# Editing a nanobody against a CRISPR-associated protein

The target was a bacterial CRISPR-associated protein, or possibly one domain of it. Its binding site combined a largely hydrophobic stretch of beta strands with neighboring loops, one of them carrying two acidic side chains.

Target sequence: MKRHLNTLFVTTQGAYLAKEGETVVVKVEGEVKLTIPVHTLGGIVCFGQVSCSPYLMGFCAEKEVAISFLTETGDFLAKVQGPVSGNVLLRREQYRS

Starting nanobody: QVQLVESGGGLVQAGGSLRLSCAASGSTLPLIAMGWYRQAPGKQREVVATSKIDGTTYYADSVKGRFTISRDNDKNTVDLQMNNLKPEDTADYYCRAVQLLPRPGVEKYWGQGTQVTVSS

Predicted starting complex, target first:
């Protein structure tokens, strides 16, 4: 049975995403507007002027929760992700031989 | 493969109104943004309005207060209500949809366009 995980869409301009424990918090003008456990997410997609702390980026990467940054109209800018797939150990074996 | 079909263009007098509609078909992944772009003769294509998956919107400054974008996620349609039209709104209007991919990035799809002509 596949688990269904939600995508967090962040569209509020000026929002800042930070890590609090094992949650993502969305702050606007210094106030927390939303708190979500990272384990419930399949990904985070940010539109426009949204920023993210490096500690959240690292934690989401560890948990395989990609963070994507788009323009306000949906053009791709950048993505933060962890190791590609579950093949990190396989890649090391390829290079050792 | 996402296909987009626009309708509703035509000739209208300045001060008048038109409603454009765009229907998306063939999408198996989420369309995270749908919107309208326009291109007047001799000009670059420019954004008019975008409706994001959560219903939030973006409008170019030149159309704010006159144009309203609306989206029906169940039907995968996006409409543009254009009021108080001006001759400078004359252009080919194109629907665009943005599909989120399961790997990095997005895929962008364009309709064939519908002509809007605003006479003085």
């Amino acid at each position: 049975m596949k688990r269904h995980l939600n995508t967090l869409f962040v569209t509020t301009q000026g929002a800042y995403l930070a890590k609090e424990g094992e949650t993502v918090v969305v702050k606007v003008e210094g106030e927390v507007k939303l708190t979500i456990p990272v384990h419930t997410l399949g990904g985070i997609v940010c539109f426009g002027q949204v920023s993210c702390s490096p500690y959240l980026m690292g934690f989401c990467a560890e948990k395989e929760v990609a963070i994507s940054f788009l323009t306000e109209t949906g053009d791709f800018l950048a993505k933060v992700q962890g190791p590609v797939s579950g093949n990190v150990l396989l890649r090391r074996e390829q290079y050792r031989s | 493969q996402v296909q987009l079909v626009e309708s509703g263009g035509g000739l209208v007098q300045a001060g008048g109104s038109l409603r454009l509609s765009c229907a998306a078909s063939g999408s198996t992944l989420p369309l995270i943004a749908m919107g309208w772009y326009r291109q007047a003769p001799g000009k670059q294509r420019e954004v008019v309005a975008t409706s994001k998956i959560d219903g939030t919107t973006y409008y170019a400054d030149s159309v704010k207060g006159r144009f309203t974008i609306s989206r029906d996620n169940d039907k995968n349609t996006v409409d543009l209500q254009m009021n108080n039209l001006k001759p400078e709104d004359t252009a080919d209007y194109y629907c665009r949809a943005v599909q989120l991919l399961p790997r990095p990035g997005v895929e962008k799809y364009w309709g064939q366009g519908t002509q809007v002509t605003v006479s003085s």

Residues are numbered sequentially along each chain, not by an antibody scheme. All structures and outcomes here were predicted by computation, not measured. Each variant was compared with its parent, the best design up to that point.

## The acidic loop

The first variant paired R96L with G105D. The binder's R96 had formed a salt bridge with target D75 and a hydrogen bond to the T73 backbone, while G105 only grazed target F76. The pair was computed to be strongly unfavorable. No reliable binding pose emerged. Losing arginine's polar contacts and adding a negative charge near an acidic loop could both have contributed.

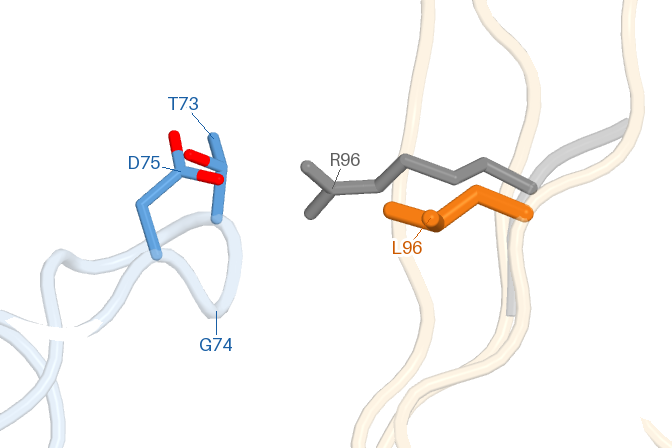
R96L beside target T73, G74 and D75, with the old side chain in gray, the new one in orange and target residues in blue. These views use one predicted model apiece and draw its polar contacts as dashes; the text counts only contacts that most of the models share.

V98I enlarged a binder valine resting on target G74. It was computed to be neutral and was not kept. Isoleucine touched the same glycine, and its extra carbon apparently found nothing useful to do.

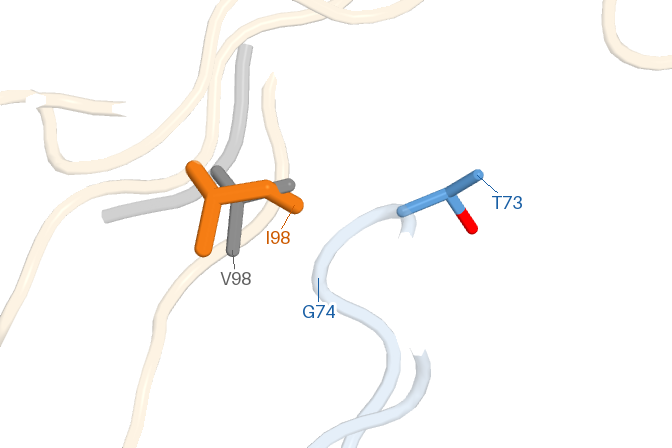
V98I beside target T73 and G74.

## CDR3 along the strands

P104A and G105M changed neighbors in the binder's CDR3 loop, where proline had leaned on target K79 and glycine had skimmed F76. Together they were computed to be favorable, and this variant became the parent. The pose shifted: A104 met target A66 and hydrogen-bonded through its backbone to S68, while M105 lay against target F76 and K79. Binder L100 also reached target T7, and the backbone of binder R103 bonded to K79. Replacing proline frees a backbone NH, and methionine supplies nonpolar surface that glycine lacks, so either edit or both may have helped.

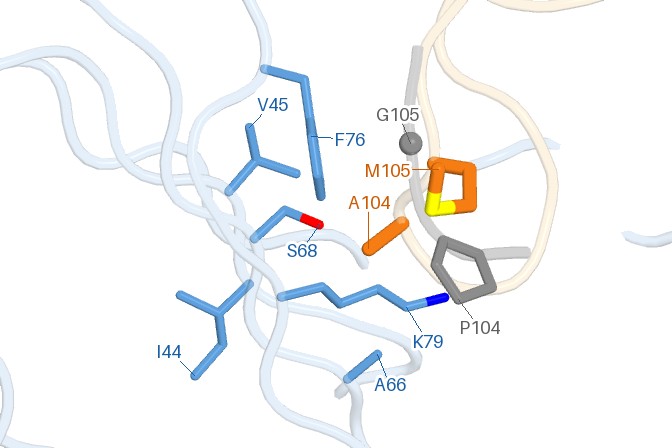
P104A and G105M near target I44, V45, A66, S68, F76 and K79, with the old binder laid onto the new pose.

## Across the three binding loops

Next came D54Y with K108T. Binder D54 had touched and hydrogen-bonded to target T11, and K108 had formed a salt bridge with target D75. The computed effect was unfavorable. Y54 rested on target F9 instead, and T108 had no consistent partner. Binder K52 and R96 gained contacts with the acidic loop, but these seemingly could not repay the two lost polar interactions.

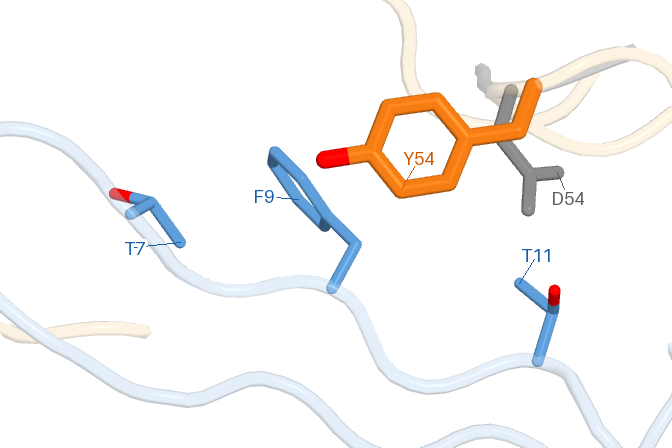
D54Y beside target T7, F9 and T11.

A33H and A104I enlarged two binder alanines. A33 had brushed target F47 and T73, while A104 contacted target A66 and S68. This combination was computed to be highly unfavorable. H33 pressed against F47 and T73, and I104 added target G43 to the alanine's contacts. Binder Y37 and K52 gained contacts with the acidic loop, but T50 lost target T73, Y58 lost E72 and L100 lost T7. Histidine may have crowded the loop, or branched isoleucine may have fitted poorly; the two effects could not be separated.

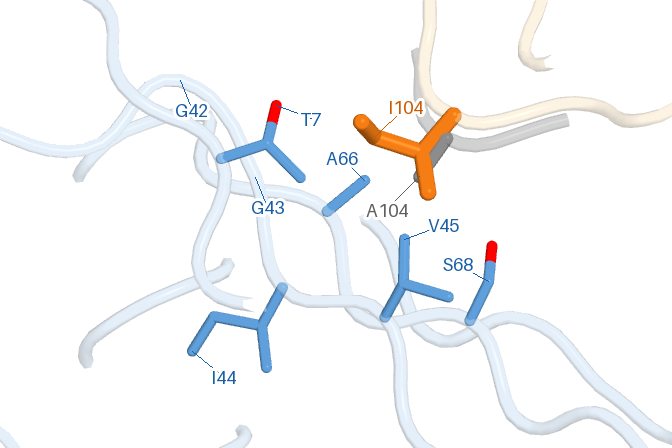
A104I among target T7, G42, G43, I44, V45, A66 and S68.

## Around the target's K79 and E72

R103D reversed a charge on the binder. The arginine had hydrogen-bonded through its backbone to target K79, with the two positive side chains close together. The edit was computed to be favorable and was carried forward. D103 kept the backbone bond, binder L100 moved from target T7 to V45, and A104 lost target A66. Replacing repulsion with a complementary charge was the likely benefit, although no salt bridge appeared.

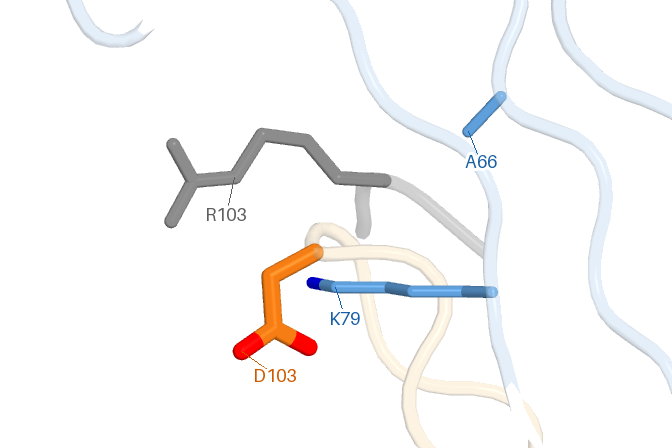
R103D beside target A66 and K79.

K52Y and I53F put two aromatic rings into CDR2. K52 had lain across target T11 and F47 and formed a salt bridge with E72, while I53 sat on target F9. The result was computed to be very unfavorable. Y52 kept the packing but traded the salt bridge for a hydrogen bond to the E72 backbone, and F53 hardly reached F9. Contacts around target T73 and V45 also rearranged. The lost charge pair and the looser fit at F9 were both plausible causes.

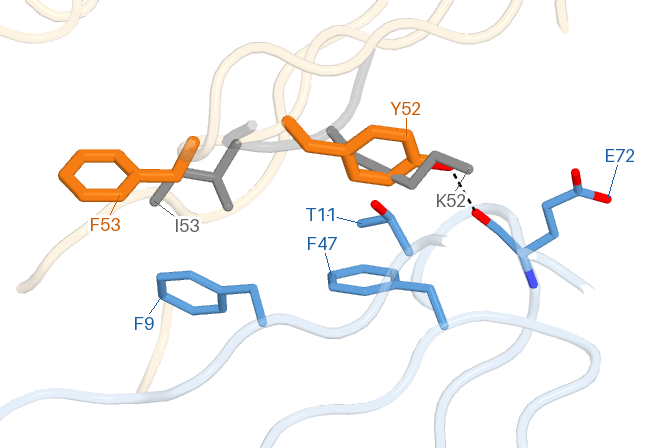
K52Y and I53F near target F9, T11, F47 and E72.

D103V replaced the binder aspartate whose backbone bonded to target K79. This was computed to be unfavorable, so aspartate stayed. The bond survived, binder L100 returned from target V45 to T7, and A104 regained target A66. Since valine is uncharged, the comparison suggested that a negative charge near K79 offered something beyond the removal of arginine.

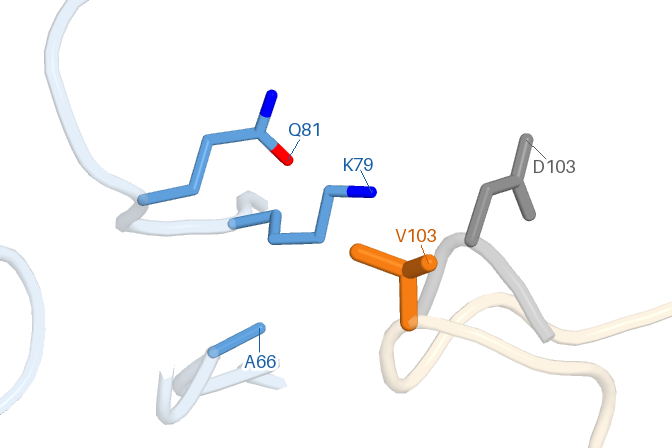
D103V beside target A66, K79 and Q81.

## The hydrophobic patch and its rim

I32T and L100D made two binder positions more polar. I32 had covered target F9 and F47, and L100 had covered F9 and V45. Computation rated the pair strongly unfavorable, and the binder could not be placed with confidence. Burying a charge against nonpolar groups is costly, and threonine offers less hydrophobic surface than isoleucine, so either edit could have been responsible.

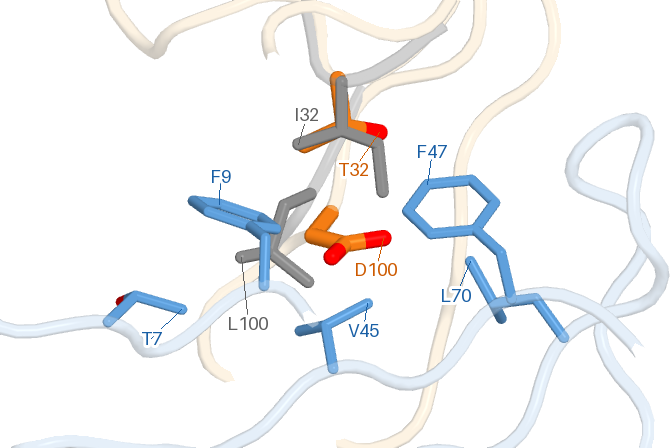
L100D and I32T near target T7, F9, V45, F47 and L70, with the variant laid onto the parent's pose.

Another variant combined T50S, at a binder threonine touching target T73, with L100I, at the leucine over target F9 and V45. It was computed to be markedly unfavorable. S50 still met T73, but I100 made only glancing contact with target T7, F9 and V45. Binder K52 also exchanged its salt bridge with target E72 for a bond to that residue's backbone. Isoleucine branches closer to the main chain than leucine and may have reached the patch less well, though T50S could have shared the blame.

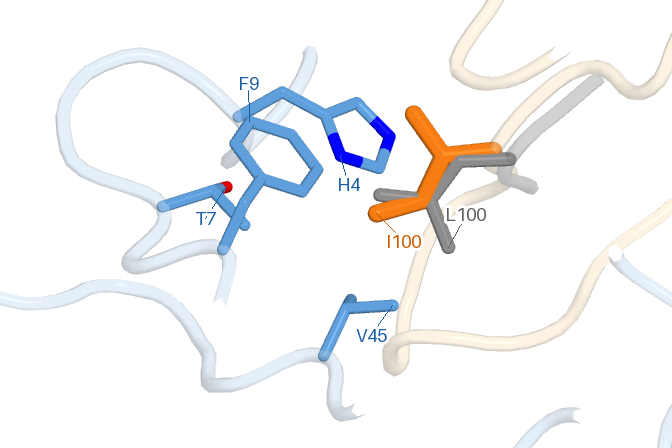
L100I near target H4, T7, F9 and V45.

Y58F removed the hydroxyl from a binder ring lying against target E72 and T73. The computed outcome was essentially unchanged, and the parent stood. Phenylalanine made the same contacts, suggesting that the hydroxyl added little.

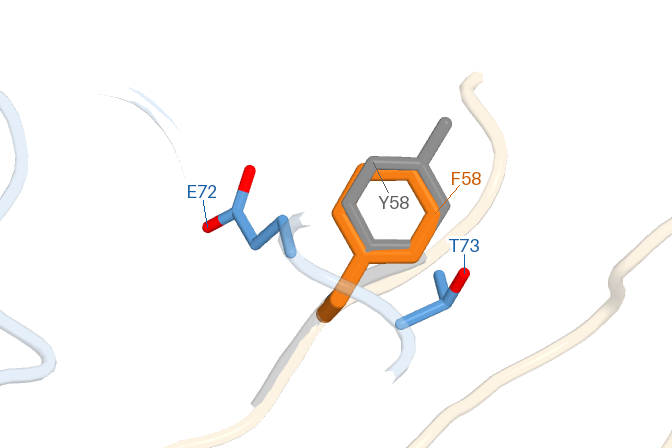
Y58F beside target E72 and T73.

## CDR3 from the strands to the acidic loop

A104F placed a large ring at a binder position whose only contact in the parent was a backbone hydrogen bond to target S68. The change was computed to be favorable, giving a new parent. F104 retained that bond and spread over target T7, G42, G43, V45 and A66. These mostly small residues probably left a shallow surface suited to a flat ring. Bulk at position 104 was therefore unlikely, by itself, to explain the earlier result with A33H and A104I.

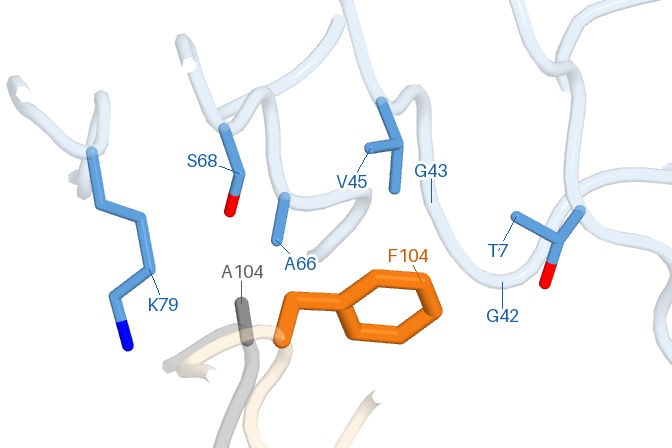
A104F among target T7, G42, G43, V45, A66, S68 and K79.

V106L lengthened the binder valine nestled against target L70 and F76. Leucine was computed to be unfavorable. It touched the same two residues, and binder V47 gained a contact with target T73, so the contacts did not explain the decline.

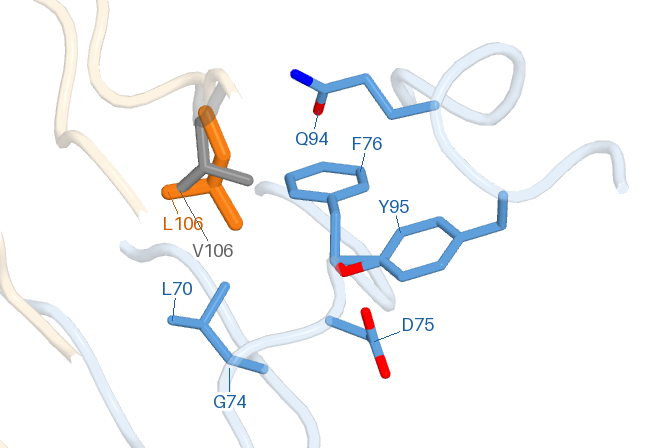
V106L near target L70, G74, D75, F76, Q94 and Y95.

R96K swapped the binder arginine that engaged target D75 and the T73 backbone. The swap was computed to make little difference, and arginine was retained. Lysine reproduced both the salt bridge and the hydrogen bond, implying that either long, positive side chain could serve.

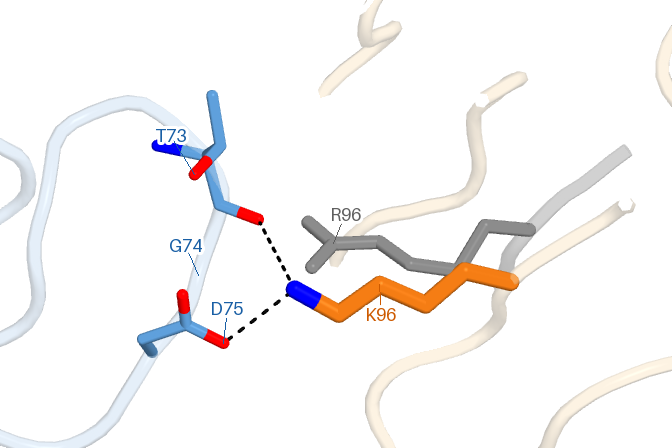
R96K beside target T73, G74 and D75.

## Around the target's phenylalanines

I53L altered the branching of a binder side chain on target F9. Its computed effect was neutral, and it was not adopted. Leucine still covered F9, while binder K52 added a hydrogen bond to the backbone of target E72. This position appeared to accept either aliphatic shape.

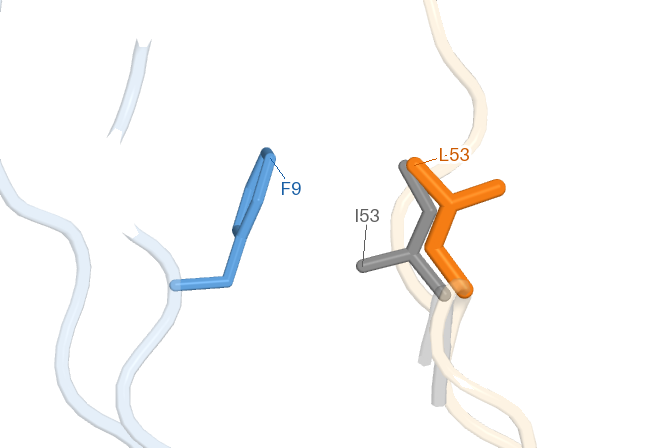
I53L beside target F9.

I32M put a longer, more flexible chain where the binder's isoleucine met target F9 and F47. The variant was computed to be unfavorable, even though methionine kept both partners and added target V45 and L70. The contacts gave no clear reason, but the cost of holding a flexible chain still was one possibility.

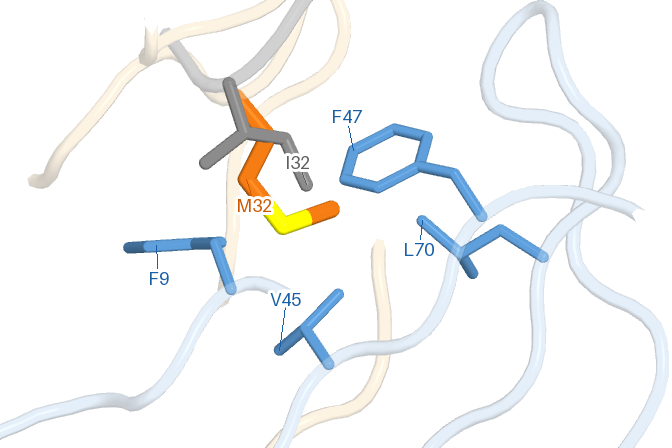
I32M among target F9, V45, F47 and L70.

V106T exchanged a methyl for a hydroxyl on the binder valine touching target L70 and F76. It was computed to be about level with the parent and was not kept. Threonine held L70 but lost F76. Taken with V106L, this suggested that compact shape mattered more here than a fully nonpolar surface.

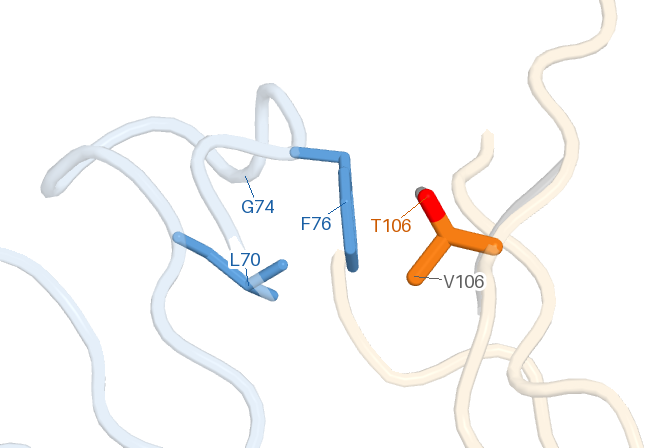
V106T beside target L70, G74 and F76.

## The whole interface

The best design carried R103D, P104F (by way of alanine) and G105M, all in CDR3. It was computed to be far more favorable than the starting nanobody, and its interface was predicted with confidence.

Final nanobody: QVQLVESGGGLVQAGGSLRLSCAASGSTLPLIAMGWYRQAPGKQREVVATSKIDGTTYYADSVKGRFTISRDNDKNTVDLQMNNLKPEDTADYYCRAVQLLPDFMVEKYWGQGTQVTVSS

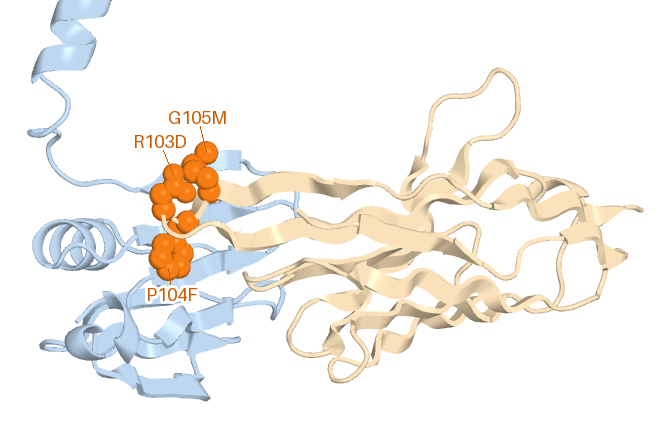
The final complex, with the target in pale blue, the binder in pale orange and side chains that differ from the start as orange spheres.

The predictions favored a binder that covered the target's F9, V45 and F47 with aliphatic side chains: isoleucine at 32, leucine at 100 and either at 53. Around that patch, they favored keeping binder K52 against target E72, K108 and an arginine or lysine at 96 against target D75, and D54 bonded to target T11. Much of this evidence came from paired edits, so individual contributions remained uncertain. Tyrosine and phenylalanine served equally at binder position 58.

In CDR3, the preferred arrangement was a negative charge at 103 near target K79, a flat aromatic ring at 104, methionine at 105 and a compact residue at 106, with backbone hydrogen bonds to target K79 and S68. The predictions argued against polar groups over the hydrophobic patch, a positive charge beside K79, longer side chains at binder positions 32 and 106, and combinations that gave up salt bridges to the acidic loop.